Tuning a minibinder against a Paenibacillus DUF2642 protein

The starting design is a helical minibinder of 80 residues that lays its second and third helices across the strands of its target, a DUF2642 domain-containing protein from Paenibacillus. The structures and binding effects described here all come from computation, with nothing measured.

The target sequence, which may be one domain of the protein: MSCKTQESLHDRAQRLLNQEALIVLGDDRELEGVILFMSSSCLVLRVCSDEVHLRVKIPFCKIREIFPGGGE

The starting binder: PHNLSGFSPKVQRLLRQAYRLIAQRRRKAAQGDKAAVDRLIEQILDLLFEAQREEQTPAAARRRDEILATMQRIFNAVNQ

Computed backbone of the complex, before any changes:
Amino acid sequence: MSCKTQESLHDRAQRLLNQEALIVLGDDRELEGVILFMSSSCLVLRVCSDEVHLRVKIPFCKIREIFPGGGE
Amino acid sequence: PHNLSGFSPKVQRLLRQAYRLIAQRRRKAAQGDKAAVDRLIEQILDLLFEAQREEQTPAAARRRDEILATMQRIFNAVNQ
């Protein structure tokens, strides 16, 4: 967190809005999907690994890393 | 309008309240009240995710698709 204050998770999520992203949670679980919306405190993901494509709200405080979607 | 008539009465109430909060958010944003805008966005999200939970049963597959589409319309409206 403090070592990477120049680019926040919020800023990274902003760049990936409406694009595929890989969200790594603090417990190392991974969620892959499209970022549909973000607030100051959370993002909303359409989870692509789920049959029903539910929207999931993920608070930024639970996220460790956000990567661009690059999976095949 | 008929855009909510396919949902259960509970979900209709949740979505109507979400639309009322969107209008209130627009007014607070025009006033420059950023704290109120943030609070309203969180309330809108709470209502939407409660509505999504109400429509997750297998028997409600068509309503599930409709709730997801409605959530996207609301996300777009909040971004305005």

On the binder's helix 2, I41 and L45 rest on target F37, and F49 covers target V44, R55, V56 and K57. Binder E42 hydrogen-bonds to target S39 and S41, while D46 forms a salt bridge with target K57. From helix 3, F75, V78 and N79 gather around target F37, and L68 and M71 lean on target R55. Each step mutates the parent, the best binder so far.

Would Q to L at position 52, together with N to Q at position 79, be a gain or a loss for binding? A large predicted loss. In the parent, Q52 on helix 2 lies against target L54 and hydrogen-bonds to the backbone of target R55, while N79 touches target F37. The variant has no reliable bound pose. Leucine cannot make that hydrogen bond and glutamine is longer than asparagine, so either mutation could be responsible.

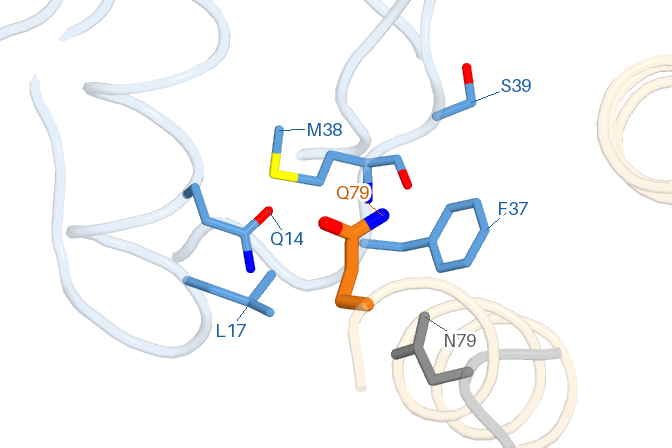
N to Q at position 79 on the parent's pose near target F37, M38 and S39, with the old side chain gray, the new one orange and target residues blue. Throughout, dashed lines are the polar contacts of just the one model drawn; the text counts only contacts that most of the models share.

Does Q to E at position 56, with L to W at position 68, strengthen binding? No, predicted binding gets weaker. The binder's loop residue Q56 rests on target L54, whereas E56 finds no lasting contact. On helix 3, W68 still meets target R55, as leucine does. A charge may be unwelcome beside the greasy L54, or the tryptophan too bulky; this step cannot separate the two.

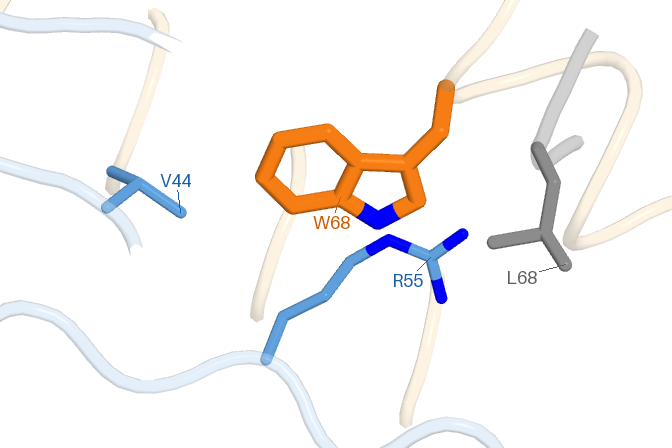
L to W at position 68, with target V44 and R55.

Is the variant with R to W at position 64 an upgrade or a downgrade? A downgrade, by prediction. R64 on helix 3 only grazes target L54, and the tryptophan settles against target R55. But binder L68 moves from that arginine to target L36, and binder Q52 and Q56 stop packing against target L54. The new contact seems to cost more than it brings.

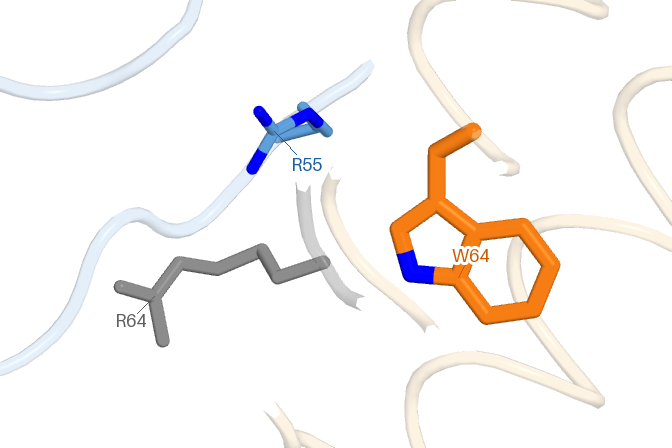
R to W at position 64, with target R55.

Would R to I at position 64 be a gain or a loss? A computed loss. The isoleucine hardly reaches target R55, and the pose shifts. Binder L45 picks up target V44, and binder D65 forms a salt bridge with target R55. As with tryptophan, L68 moves to target L36 and the packing on target L54 goes, which suggests that R64 helps seat this end of the binder despite touching so little.

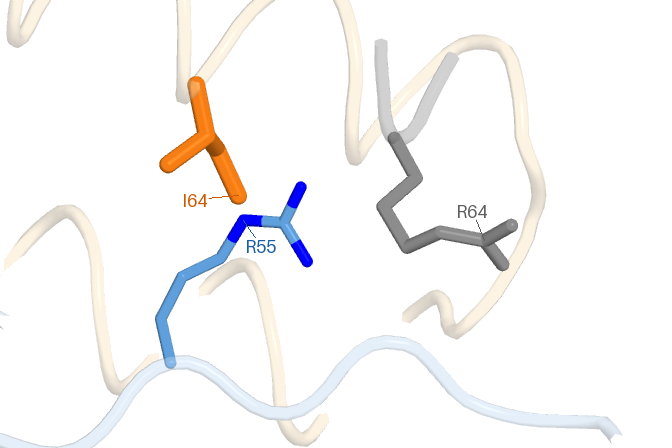
R to I at position 64, with target R55.

Does L to V at position 68 strengthen binding? No, binding is predicted to get much weaker. L68 lies along target R55, but with valine there is no dependable pose. Valine is shorter and less comfortable in a helix, so the position probably needs leucine's reach, its helical preference, or both.

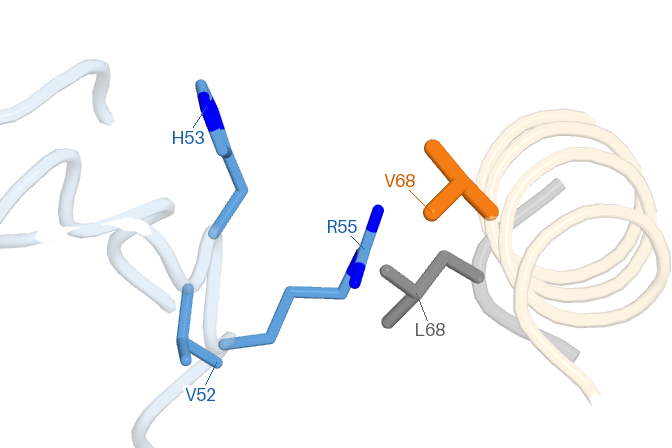
L to V at position 68, with target V52, H53 and R55.

Is the variant with E to D at position 42 and V to A at position 78 an upgrade or a downgrade? A predicted downgrade. Where E42 hydrogen-bonds to target S39 and S41, the shorter aspartate only brushes them. A78 keeps valine's contact with target F37. Binder L45 also loses target K57, and binder Q56 loses target L54. The acid's reduced reach is a plausible cause, though the alanine may contribute.

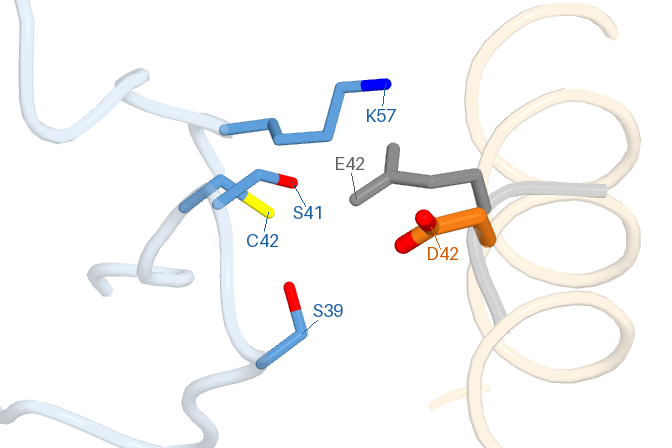
E to D at position 42, with target S39, S41, C42 and K57.

Would L to Y at position 45, with F to N at position 49, be a gain or a loss? A heavy loss in the prediction. These helix 2 residues sit in the middle of the interface, L45 against target F37 and K57, and F49 across target V44 and R55 through K57. No convincing pose remains. Tyrosine may crowd its site, while the small, polar asparagine would leave much of the phenylalanine's patch uncovered.

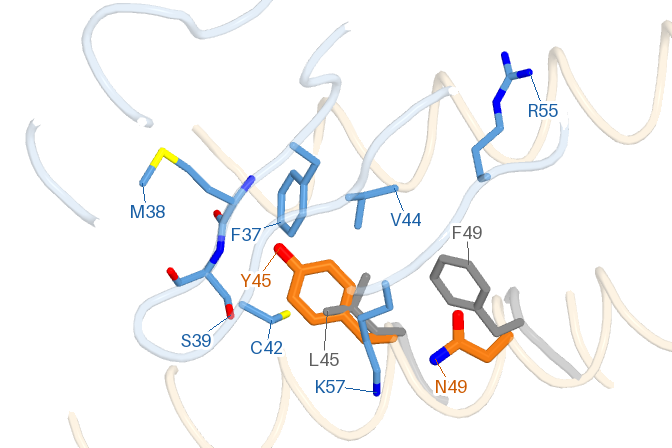
L to Y at position 45 and F to N at position 49 on the parent's pose, with target residues including F37, V44, R55 and K57.

Does L to M at position 45 strengthen binding? No, modelled binding weakens. Methionine keeps leucine's contacts with target F37 and K57 and adds target C42, so the contacts alone do not explain the result. Perhaps the more flexible chain pays a higher price for being held still.

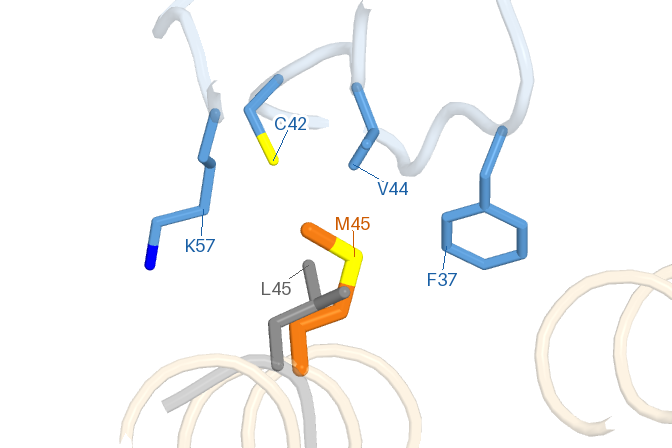
L to M at position 45, with target F37, C42, V44 and K57.

Is the variant with D to R at position 38 and N to H at position 79 an upgrade or a downgrade? A steep predicted downgrade. Binder D38 on helix 2 just reaches target S40, binder N79 touches target F37, and the variant has no trustworthy pose. A long positive side chain in place of a short acid could disturb this edge, as could a ring at position 79. Both steps that change N79 fare badly, but neither changes it alone.

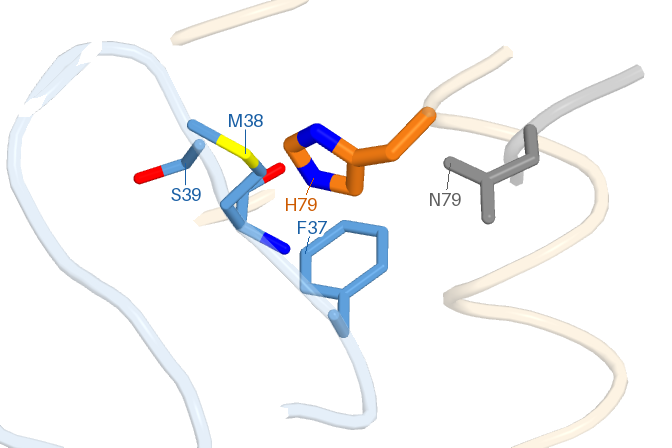
N to H at position 79 on the parent's pose, with target F37, M38 and S39.

Would L to F at position 15, with T to E at position 70, be a gain or a loss? A predicted gain, and this variant becomes the parent. Neither position 15 on helix 1 nor position 70 on helix 3 holds a steady contact with the target, before or after, yet the pose shifts. Binder I41 gains target S39, L68 gains target L36, and D65 forms a salt bridge with target R55. Binder L45 and D46 let go of target K57, and Q56 leaves target L54.

The mutations may act by adjusting how the helices sit together, and neither can take the credit alone. The new L36 contact and salt bridge also appear with isoleucine at position 64, so they do not guarantee an improvement.

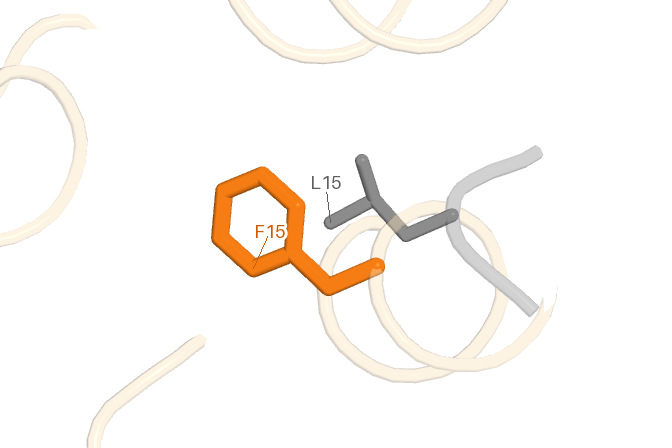
L to F at position 15, with no target residue close enough to draw.

Does E to Y at position 42, with Q to H at position 72, strengthen binding? No, it is expected to get far weaker. In the new parent, E42 hydrogen-bonds to target S41 and forms a salt bridge with target K57. Q72 on helix 3 nestles against target L17 and F37 and hydrogen-bonds to the backbone of target M38. The variant cannot be placed with confidence. Tyrosine gives up the charge, and histidine may not reach that backbone as glutamine does.

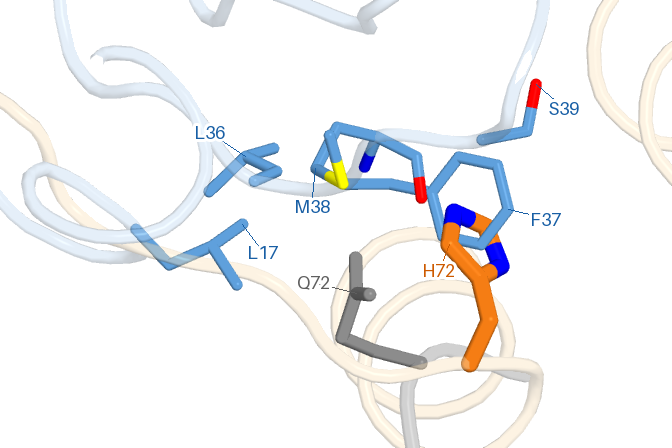
Q to H at position 72 on the parent's pose, with target residues including L17, F37 and M38.

Is the variant with E to R at position 42 an upgrade or a downgrade? A computed downgrade. Arginine keeps neither of glutamate's links to target S41 and K57 and finds no stable replacement. Binder D46 takes over the salt bridge, while binder Q52 stops packing against target R55. With only one mutation, this is good evidence that the site beside the target's lysine prefers an acid to a base.

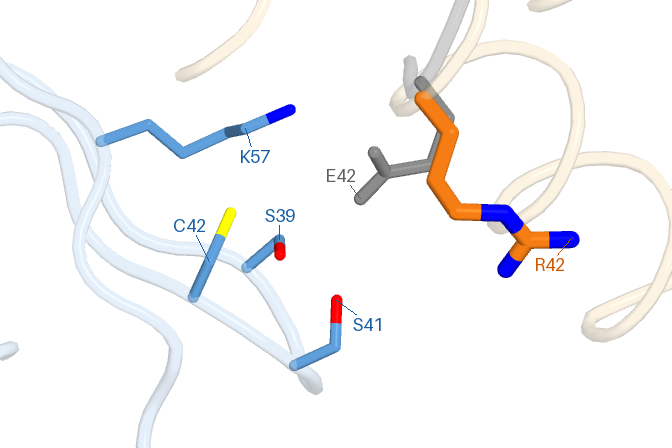
E to R at position 42, with target S39, S41, C42 and K57.

Would Q to K at position 24 be a gain or a loss? A predicted gain, and the lysine is carried forward. Neither residue at this helix 1 position has a lasting contact with the target, so the contacts offer no explanation. An effect on the binder's own helix or surface charge is possible.

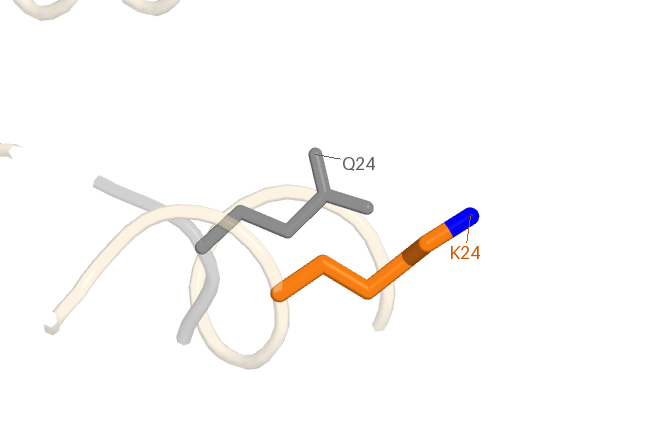
Q to K at position 24, with no target residue close enough to draw.

Does I to V at position 22 strengthen binding? No, predicted binding falls sharply. Neither side chain engages the target from this spot on helix 1, but binder F75 loses the contacts it has in the parent with target M38 and S40. Removing a methyl group might loosen the packing between the binder's helices, though that is only an inference.

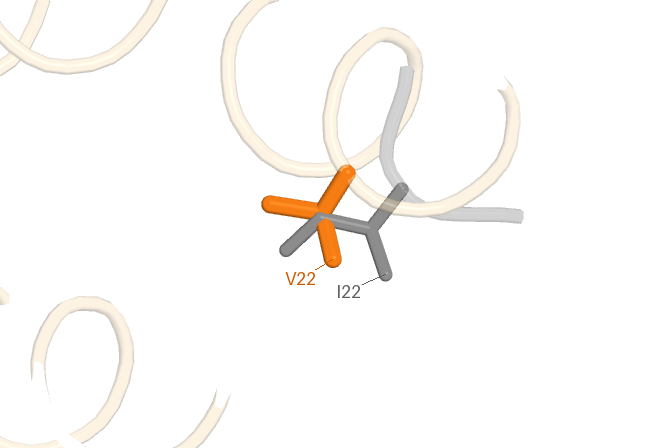
I to V at position 22, with no target residue close enough to draw.

Is the variant with R to M at position 25 an upgrade or a downgrade? A predicted upgrade, and it becomes the parent. This helix 1 position has no steady contact with the target as either arginine or methionine, and the source of the benefit is unclear. Binder F75 again loses target M38 and S40, so that change alone is unlikely to explain the previous step's drop.

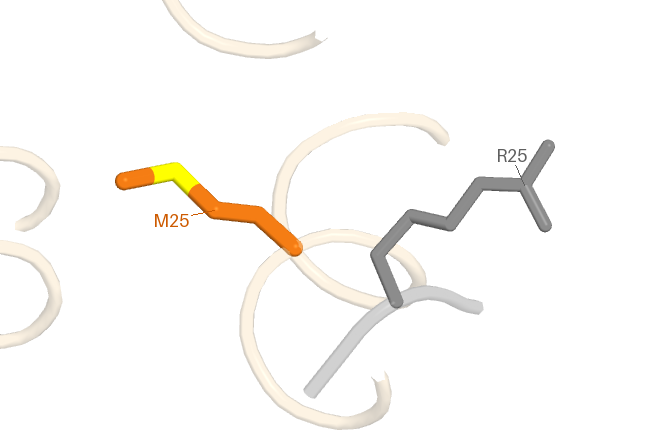
R to M at position 25, with no target residue close enough to draw.

Would E to N at position 42, with D to L at position 65, be a gain or a loss? A large computed loss. N42 only skims target S41, C42 and K57, while L65 trades the salt bridge with target R55 for contact with target L36. Binder L45 gains target V44 and K57, but binder F49 slides off target V44, R55 and V56 toward L54. Removing both acids probably unseats the central phenylalanine, although their shares cannot be separated.

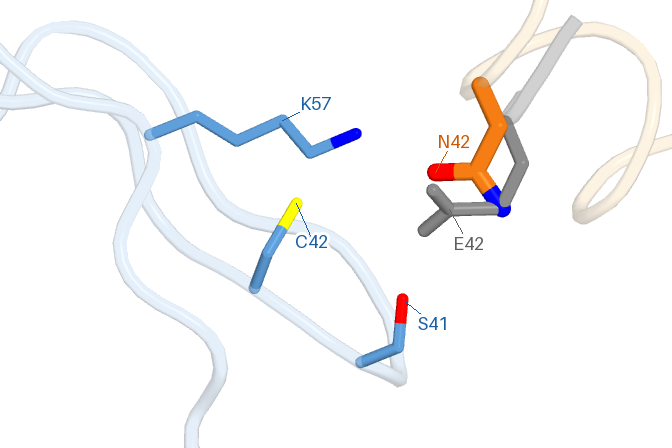
E to N at position 42, with target S41, C42 and K57.

The best design carries L to F at position 15, Q to K at position 24, R to M at position 25 and T to E at position 70. It is predicted to bind far better than the start, with a confidently modelled interface, although none of these residues holds a steady contact with the target.

Its sequence: PHNLSGFSPKVQRLFRQAYRLIAKMRRKAAQGDKAAVDRLIEQILDLLFEAQREEQTPAAARRRDEILAEMQRIFNAVNQ

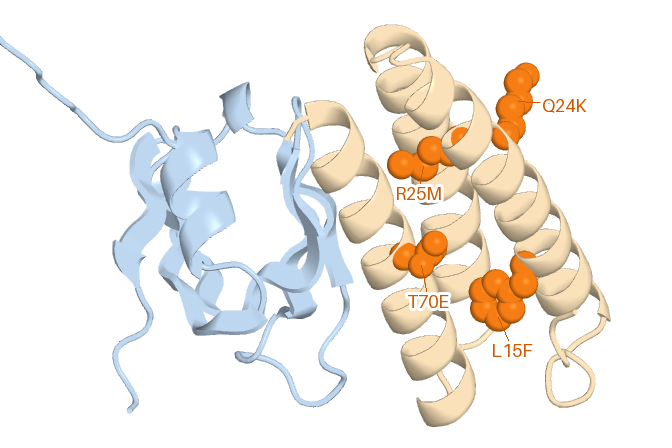
The final complex, with the target pale blue, the binder pale orange and the side chains that differ from the start as orange spheres.

For this target, the predictions favor a hydrophobic center with polar anchors around it. In the final pose, binder I41, L45, L68 and M71 surround target F37, with L68 also reaching target L36 and V44. Binder F49 supplies a broad aromatic face for target V44 and R55 through K57, and F75 rests on target S39. Leucine is preferred to methionine at position 45 and to valine at position 68.

Around that center, binder E42 and D65 offer acids to target K57 and R55, and binder D38 and E42 hydrogen-bond to target S40 and S41. The binder's glutamines at 52 and 72 bond to the backbone of target R55 and M38, though each is changed only alongside another mutation.

The predictions argue against shortening, neutralizing or reversing the acid at 42, most directly against reversing it. They also discourage tryptophan or isoleucine at 64 and valine at 22. What they favor is keeping the contact residues and tuning the scaffold behind them, where even a small change can help or hurt.